# Nanobody variants against a Mariniradius HPt domain-containing protein

The binder covers a helical surface of an HPt domain-containing protein from Mariniradius, where leucines and alanines lie among mostly acidic polar residues. All structures and binding outcomes here are computed, and none comes from an experiment.

Target sequence: MSTNPPPVNFDRVEEMAEGDADFRAELISALFKSLSELKEKYLEGAEKHDLEILSQIRHKVKPALALFEIQTVESIIQEGKQILQNQGFGEAFLEHLAQFLDAIDDAVAVVEAELGNTPEA

Starting nanobody: QVQLQESGGGLVQAGGSLRLSCAASGTTISDKVMGWYRQAPGKEREFVATILYDVIIIYADSVKGRFTISRDNAKNTVYLQMNSLKPEDTAVYYCAVARGYLWKNEEDYAYWGQGTQVTVSS

In silico complex, binder last:
């Protein structure tokens, strides 16, 4: 397969909303907040070399990543967990962090753009 | 339009110190990979240091322990503190902004300053 997965599967958002525009807006807003918190906490954990912060944010966001099929971000944070387990905070983790930032920014950008197209009730 | 302006270069005795500044306009440096490179006469431009989010801070082996990269987001400025300077540190020093989050190669950087001369005499 040559198709890259989309950063966020908005078909899942439409399925959950079932045509309710207010609920759809709430879902997208909640997703934006979750992804923004993931970026913030992941950077904090990386800066402080704090495995507890990283573990907590991975656990907290896992349901949302799975529900909205945010596969690239989900895969990357699992790779980061394995890198830390096997190699600790070193060059491999810094390379992973660049990939994470690329992926999370893509996901945040598409969700933020969708917020701009969603009237807030 | 992204513009980078280096300053702080000059002539210094071996063992001395200099602090380079790189003021940026047209972009906000707080979420960008910022780097320092240098080019000595007759040599290729070489990596010196890079910084992103105070998380990714990397130095070339030749300057590790002597140089410190830092930034002041309020002033939109990146610094290179150069201590224990050696004649081999003589070069034009360039500030650069990466296009993405990669830092390892010269091609990862999209915008470059005009450079500031550092000359270390023995």
């Amino acid at each position: 397969m040559s198709t890259n997965p989309p950063p966020v599967n908005f078909d899942r958002v439409e399925e959950m909303a079932e045509g309710d525009a207010d609920f759809r807006a709430e879902l997208i807003s909640a997703l934006f907040k979750s992804l923004s918190e993931l970026k913030e906490k992941y950077l904090e954990g990386a800066e402080k070399h704090d495995l507890e912060i990283l573990s907590q944010i991975r656990h907290k966001v896992k349901p949302a990543l799975a529900l909205f099929e945010i596969q690239t971000v989900e895969s990357i944070i699992q790779e980061g967990k394995q890198i830390l387990q096997n190699q600790g905070f070193g060059e491999a983790f810094l390379e992973h962090l660049a990939q994470f930032l690329d992926a999370i920014d893509d996901a945040v950008a598409v969700v933020e753009a969708e917020l701009g197209n969603t009237p807030e009730a | 339009q992204v513009q980078l302006q280096e300053s702080g270069g000059g002539l210094v005795q071996a063992g001395g110190s200099l602090r380079l500044s790189c003021a940026a306009s047209g972009t906000t440096i707080s979420d960008k990979v910022m780097g320092w490179y240098r080019q000595a006469p007759g040599k290729e431009r070489e990596f010196v240091a890079t910084i992103l989010y105070d998380v990714i801070i990397i130095y070339a082996d030749s300057v590790k322990g002597r140089f410190t990269i830092s930034r002041d987001n309020a002033k939109n400025t990146v610094y290179l503190q150069m201590n224990s300077l050696k004649p081999e540190d003589t070069a034009v020093y360039y500030c650069a902004v990466a296009r993405g989050y990669l830092w390892k190669n010269e091609e990862d950087y999209a915008y470059w300053g005009q450079g500031t001369q550092v000359t270390v005499s023995s």

Numbering is sequential along each chain, without an antibody scheme. Target residues are labelled as such, and all others are the binder's.

In CDR2 of the starting design, Y53 rests on target L43 and L101, V55 on target A46, E47 and L97, and I58 on target L94. D54 lies near target E47. In CDR3, Y101 covers target A98, L101, D102 and D105, W103 meets target L94 and E95, and K104 forms salt bridges with target E91 and E95. Each variant is made from the template, meaning the best design so far.

## L52T+Y101H

The L52T+Y101H variant is predicted to bind less strongly than the template. Beforehand, L52 only grazes target L101, while Y101 packs broadly and hydrogen-bonds to target D105. The shorter histidine may not span that patch, but the variant has no reliable pose in which to check.

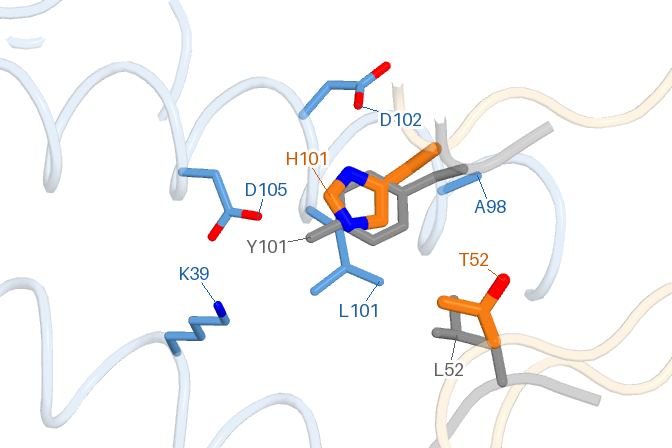
Y101H and L52T near target K39, A98, L101, D102 and D105, with old side chains gray, new ones orange and target residues blue. These views use one predicted model apiece and draw its polar contacts as dashes; the text goes by what most predictions agree on, which may be fewer bonds.

## I56L+L102Y

The replacement set I56L+L102Y outperforms the template in predicted binding and takes its place. L102 only brushes target A98, whereas Y102 lies against target A98 and Q99. Position 56 loses its faint contacts with target L94 and L97. The broad aromatic ring plausibly supplies the gain, though the two effects are not separated.

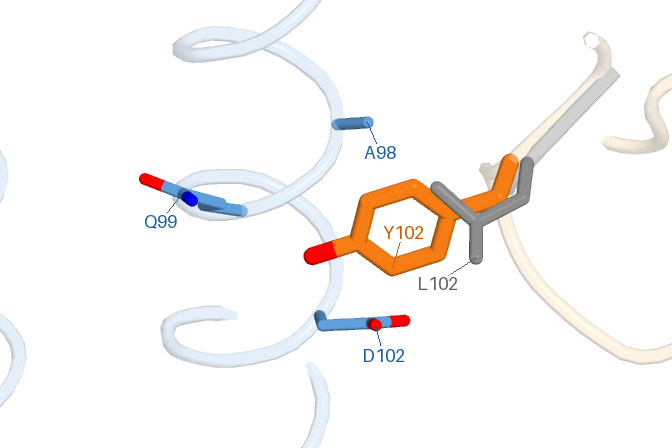
L102Y beside target A98, Q99 and D102.

## D54F+Y102W

Following D54F+Y102W, binding is expected to be worse than the template's. F54 removes a negative charge beside target E47 but hardly reaches that residue. W102 keeps the packing on target A98 and Q99 and adds a hydrogen bond to target D102, while W103 gains contact with target E95. These mostly favorable changes do not explain the decline.

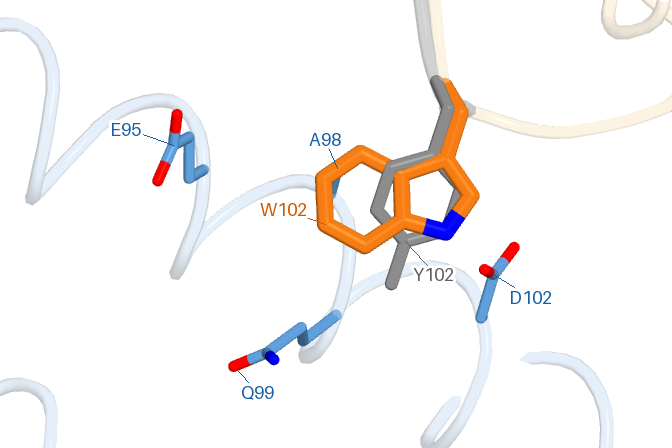
Y102W beside target E95, A98, Q99 and D102.

## D54P+Y102E

The D54P+Y102E variant is predicted to bind far less strongly than the template, and its placement is uncertain. Proline may distort CDR2 where D54 meets target E47. Glutamate replaces the ring lying on target A98 and Q99 with a negative charge, probably a poor match for this acidic helix.

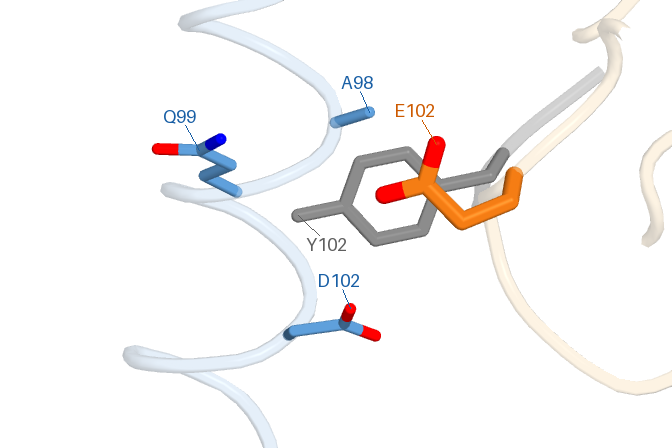
Y102E with target A98, Q99 and D102.

## Y53L+Y102G

The set Y53L+Y102G falls far below the template in computed binding and yields no dependable pose. Two packed rings go at once: Y53 from target L43 and L101, and Y102 from target A98 and Q99. Leucine offers less surface and glycine has no side chain, so lost packing is a likely cause.

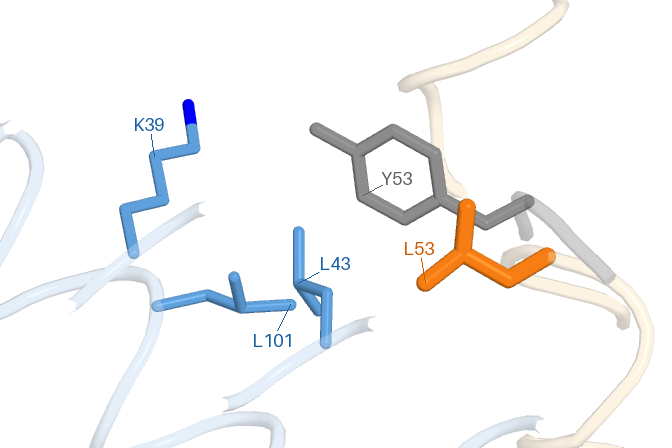
Y53L near target K39, L43 and L101.

## Y53L+Y102D

Following Y53L+Y102D, the target is expected to be bound far worse than by the template. The same two rings are removed, and again no trustworthy pose emerges. Aspartate may add repulsion from target D102, but the shared Y53L prevents assigning either loss to binder position 102 alone.

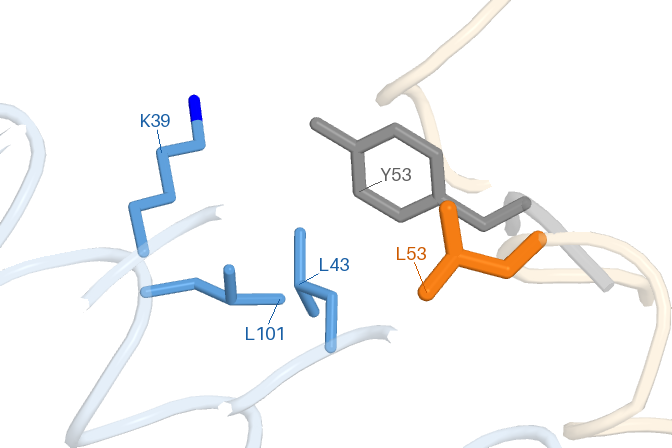
Y53L with target K39, L43 and L101.

## D54N+K104S

The D54N+K104S variant is predicted to bind about as strongly as the template, which stays. Neutral N54 hydrogen-bonds to target E47, where D54 places like charges together. S104, however, gives up the lysine's salt bridges to target E91 and E95 and makes no lasting contact. A gain and a loss may be cancelling.

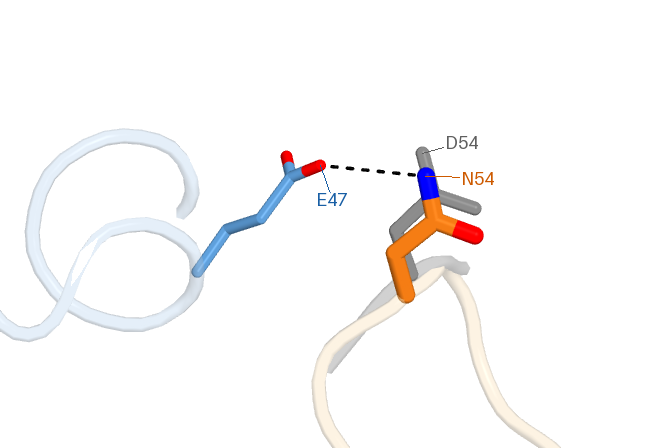
D54N beside target E47.

## D54N+I58V

The set D54N+I58V outperforms the template in the prediction, and both replacements are carried forward. N54 again packs against target E47 and hydrogen-bonds to it, this time with K104 retained. V58 just reaches target L94, where the template's I58 has no stable contact. Relief of charge repulsion seems the likelier contribution, although valine may share in it.

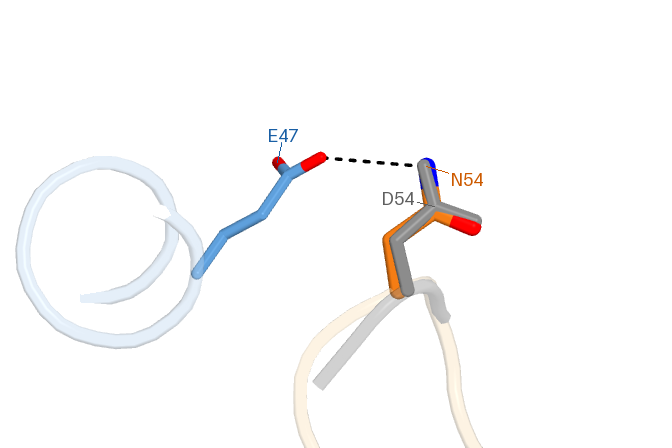
D54N with target E47.

## V55F+W103F

Following V55F+W103F, modelled binding is worse than the template's. V55 fits among target L43, A46, E47 and L97, but F55 keeps only target A46 and E47. N54 loses its hydrogen bond and packing with target E47, although L56 gains target L97. Position 103 shifts from target E91 to target L94 and E95. The bulk at 55 may be displacing CDR2.

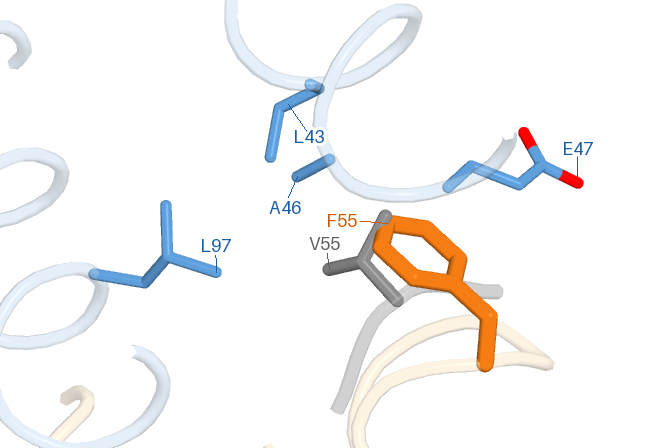
V55F among target L43, A46, E47 and L97.

## L56S+Y101F

The L56S+Y101F variant is computed to bind less strongly than the template. S56 still meets target L94, and F101 retains the tyrosine's packing. Without the hydroxyl, however, the hydrogen bond to target D105 disappears, and the one from N54 to target E47 also goes. These polar losses could account for the decline.

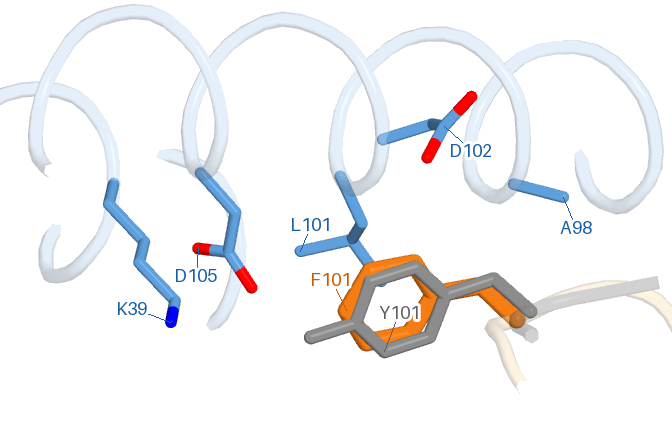
Y101F near target K39, A98, L101, D102 and D105.

## L56I+W103F

The set L56I+W103F surpasses the template in predicted binding and becomes the new template. W103 leans on target E91, whereas the smaller F103 settles on target L94 and E95, perhaps a better home for a nonpolar ring. The restored I56 trades packing on target L94 for light contact with target L94 and L97, and V55 loses target L97. W103F also occurs in the poorer V55F+W103F variant, which suggests V55F is the liability there.

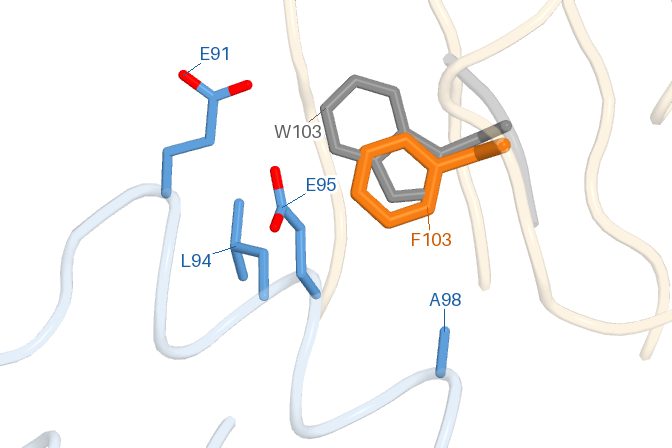
W103F beside target E91, L94, E95 and A98.

## Y53P+Y101K

Following Y53P+Y101K, binding is expected to be far worse than the template's, with no credible pose. Both tyrosines that cover target L101 are removed, including the hydroxyl that bonds to target D105. Lysine might seem suited to the nearby acids, but it apparently cannot offset the missing rings and any strain from proline.

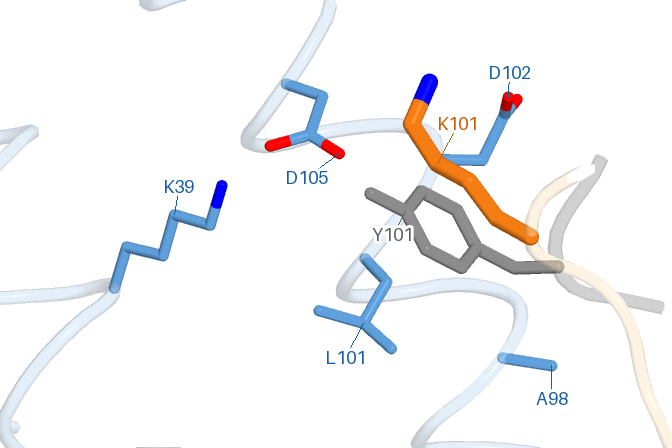
Y101K near target K39, A98, L101, D102 and D105.

## N54D+V58I

The N54D+V58I variant, which restores two starting residues, is predicted to bind far less strongly than the template. D54 loses the hydrogen bond and puts a carboxylate back beside target E47. I58 makes fuller contact with target L94 than valine does, so the charge clash is the more plausible cause.

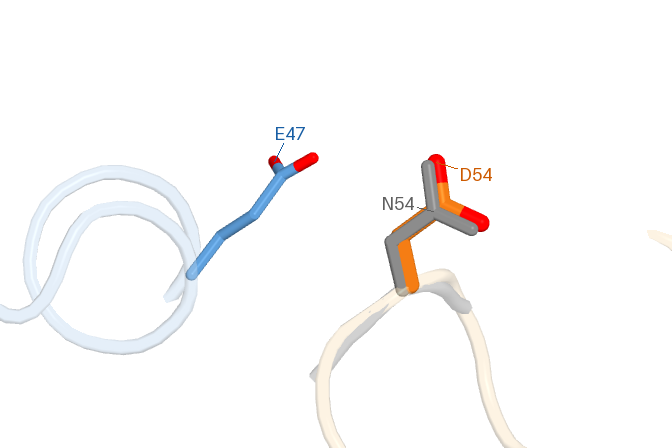
N54D beside target E47.

## Y102L+F103Y

The set Y102L+F103Y underperforms the template by a wide margin in computed binding. L102 only skims target A98, losing the tyrosine's packing on target A98 and Q99. Y103 leaves target L94 and E95 for target A98, possibly because its hydroxyl fits the former site poorly. Either change could be costly.

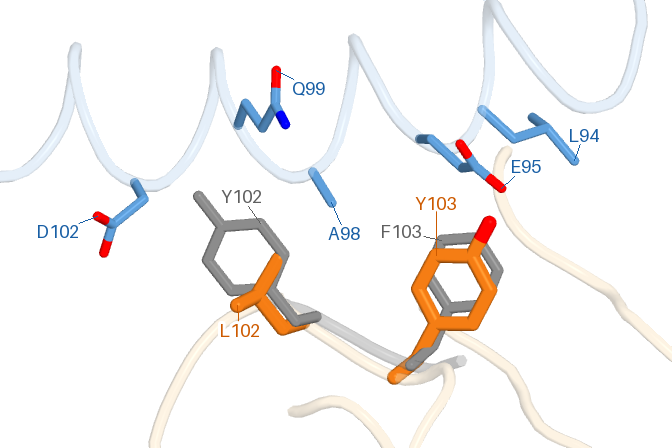
F103Y and Y102L with target L94, E95, A98, Q99 and D102.

## L52R+Y53W

Following L52R+Y53W, the target is expected to be bound far worse than by the template, and the binder cannot be placed reliably. Arginine introduces a long, charged side chain where L52 brushes target L101. Tryptophan may be too large for the site Y53 occupies on target L43 and L101.

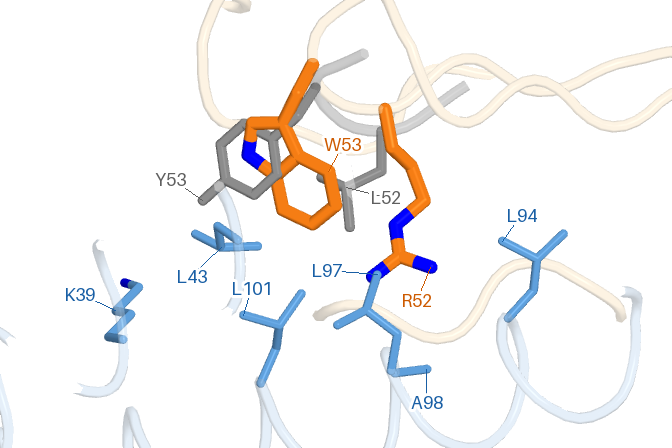
Y53W and L52R near target K39, L43, L94, L97, A98 and L101.

## V55K+V58N

The V55K+V58N variant is predicted to bind less strongly than the template. K55 touches target E47 without forming a salt bridge and loses the valine's contact with target A46. I56 now packs against target E47 in place of N54, while N58 sits closer against target L94 than valine does. A disturbed fit around position 55 may outweigh the added contacts.

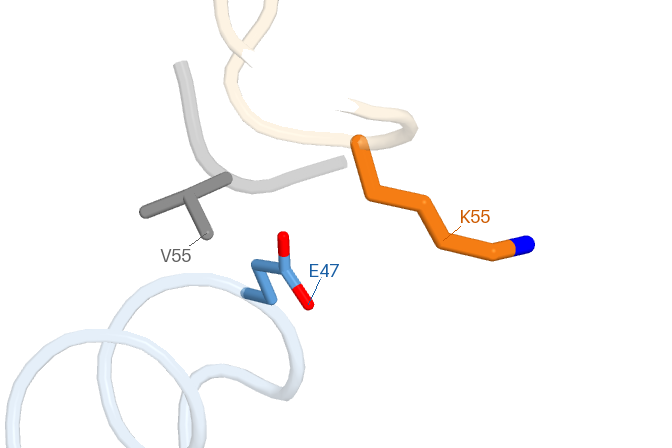
V55K beside target E47, with the old binder laid onto the new pose.

## The final design and what the target favors

The best design is the L56I+W103F variant, which differs from the start by D54N+I58V+L102Y+W103F. It is predicted to bind far better than the starting nanobody, with moderate confidence in the modelled interface.

Final sequence: QVQLQESGGGLVQAGGSLRLSCAASGTTISDKVMGWYRQAPGKEREFVATILYNVIIVYADSVKGRFTISRDNAKNTVYLQMNSLKPEDTAVYYCAVARGYYFKNEEDYAYWGQGTQVTVSS

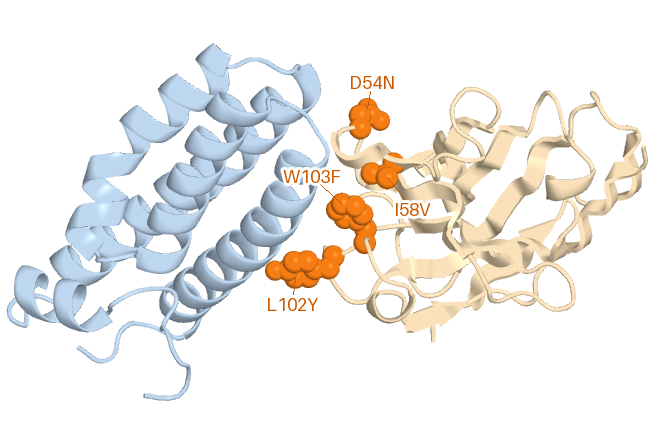
The final complex, with the target pale blue, the binder pale orange and side chains that differ from the start as orange spheres.

Because replacements come in pairs, preferences at single positions are inferences. The predictions favor an interface carried by four aromatic rings: Y53 on target L43 and L101, Y101 across target A98 and L101 with its hydroxyl bonded to target D105, Y102 on target A98 and Q99, and F103 on target L94 and E95. Around them, they favor a neutral hydrogen-bonding amide at 54 facing target E47, a compact nonpolar residue at 55 against target A46, and a positive charge at 104 paired with target E95.

The predictions disfavor acids at 54 or 102, bulky or charged residues at 55, proline at 53 or 54, and loss of the tyrosine rings. Even swaps between aromatic residues call for care, since ring size and a single hydroxyl appear to matter on this surface.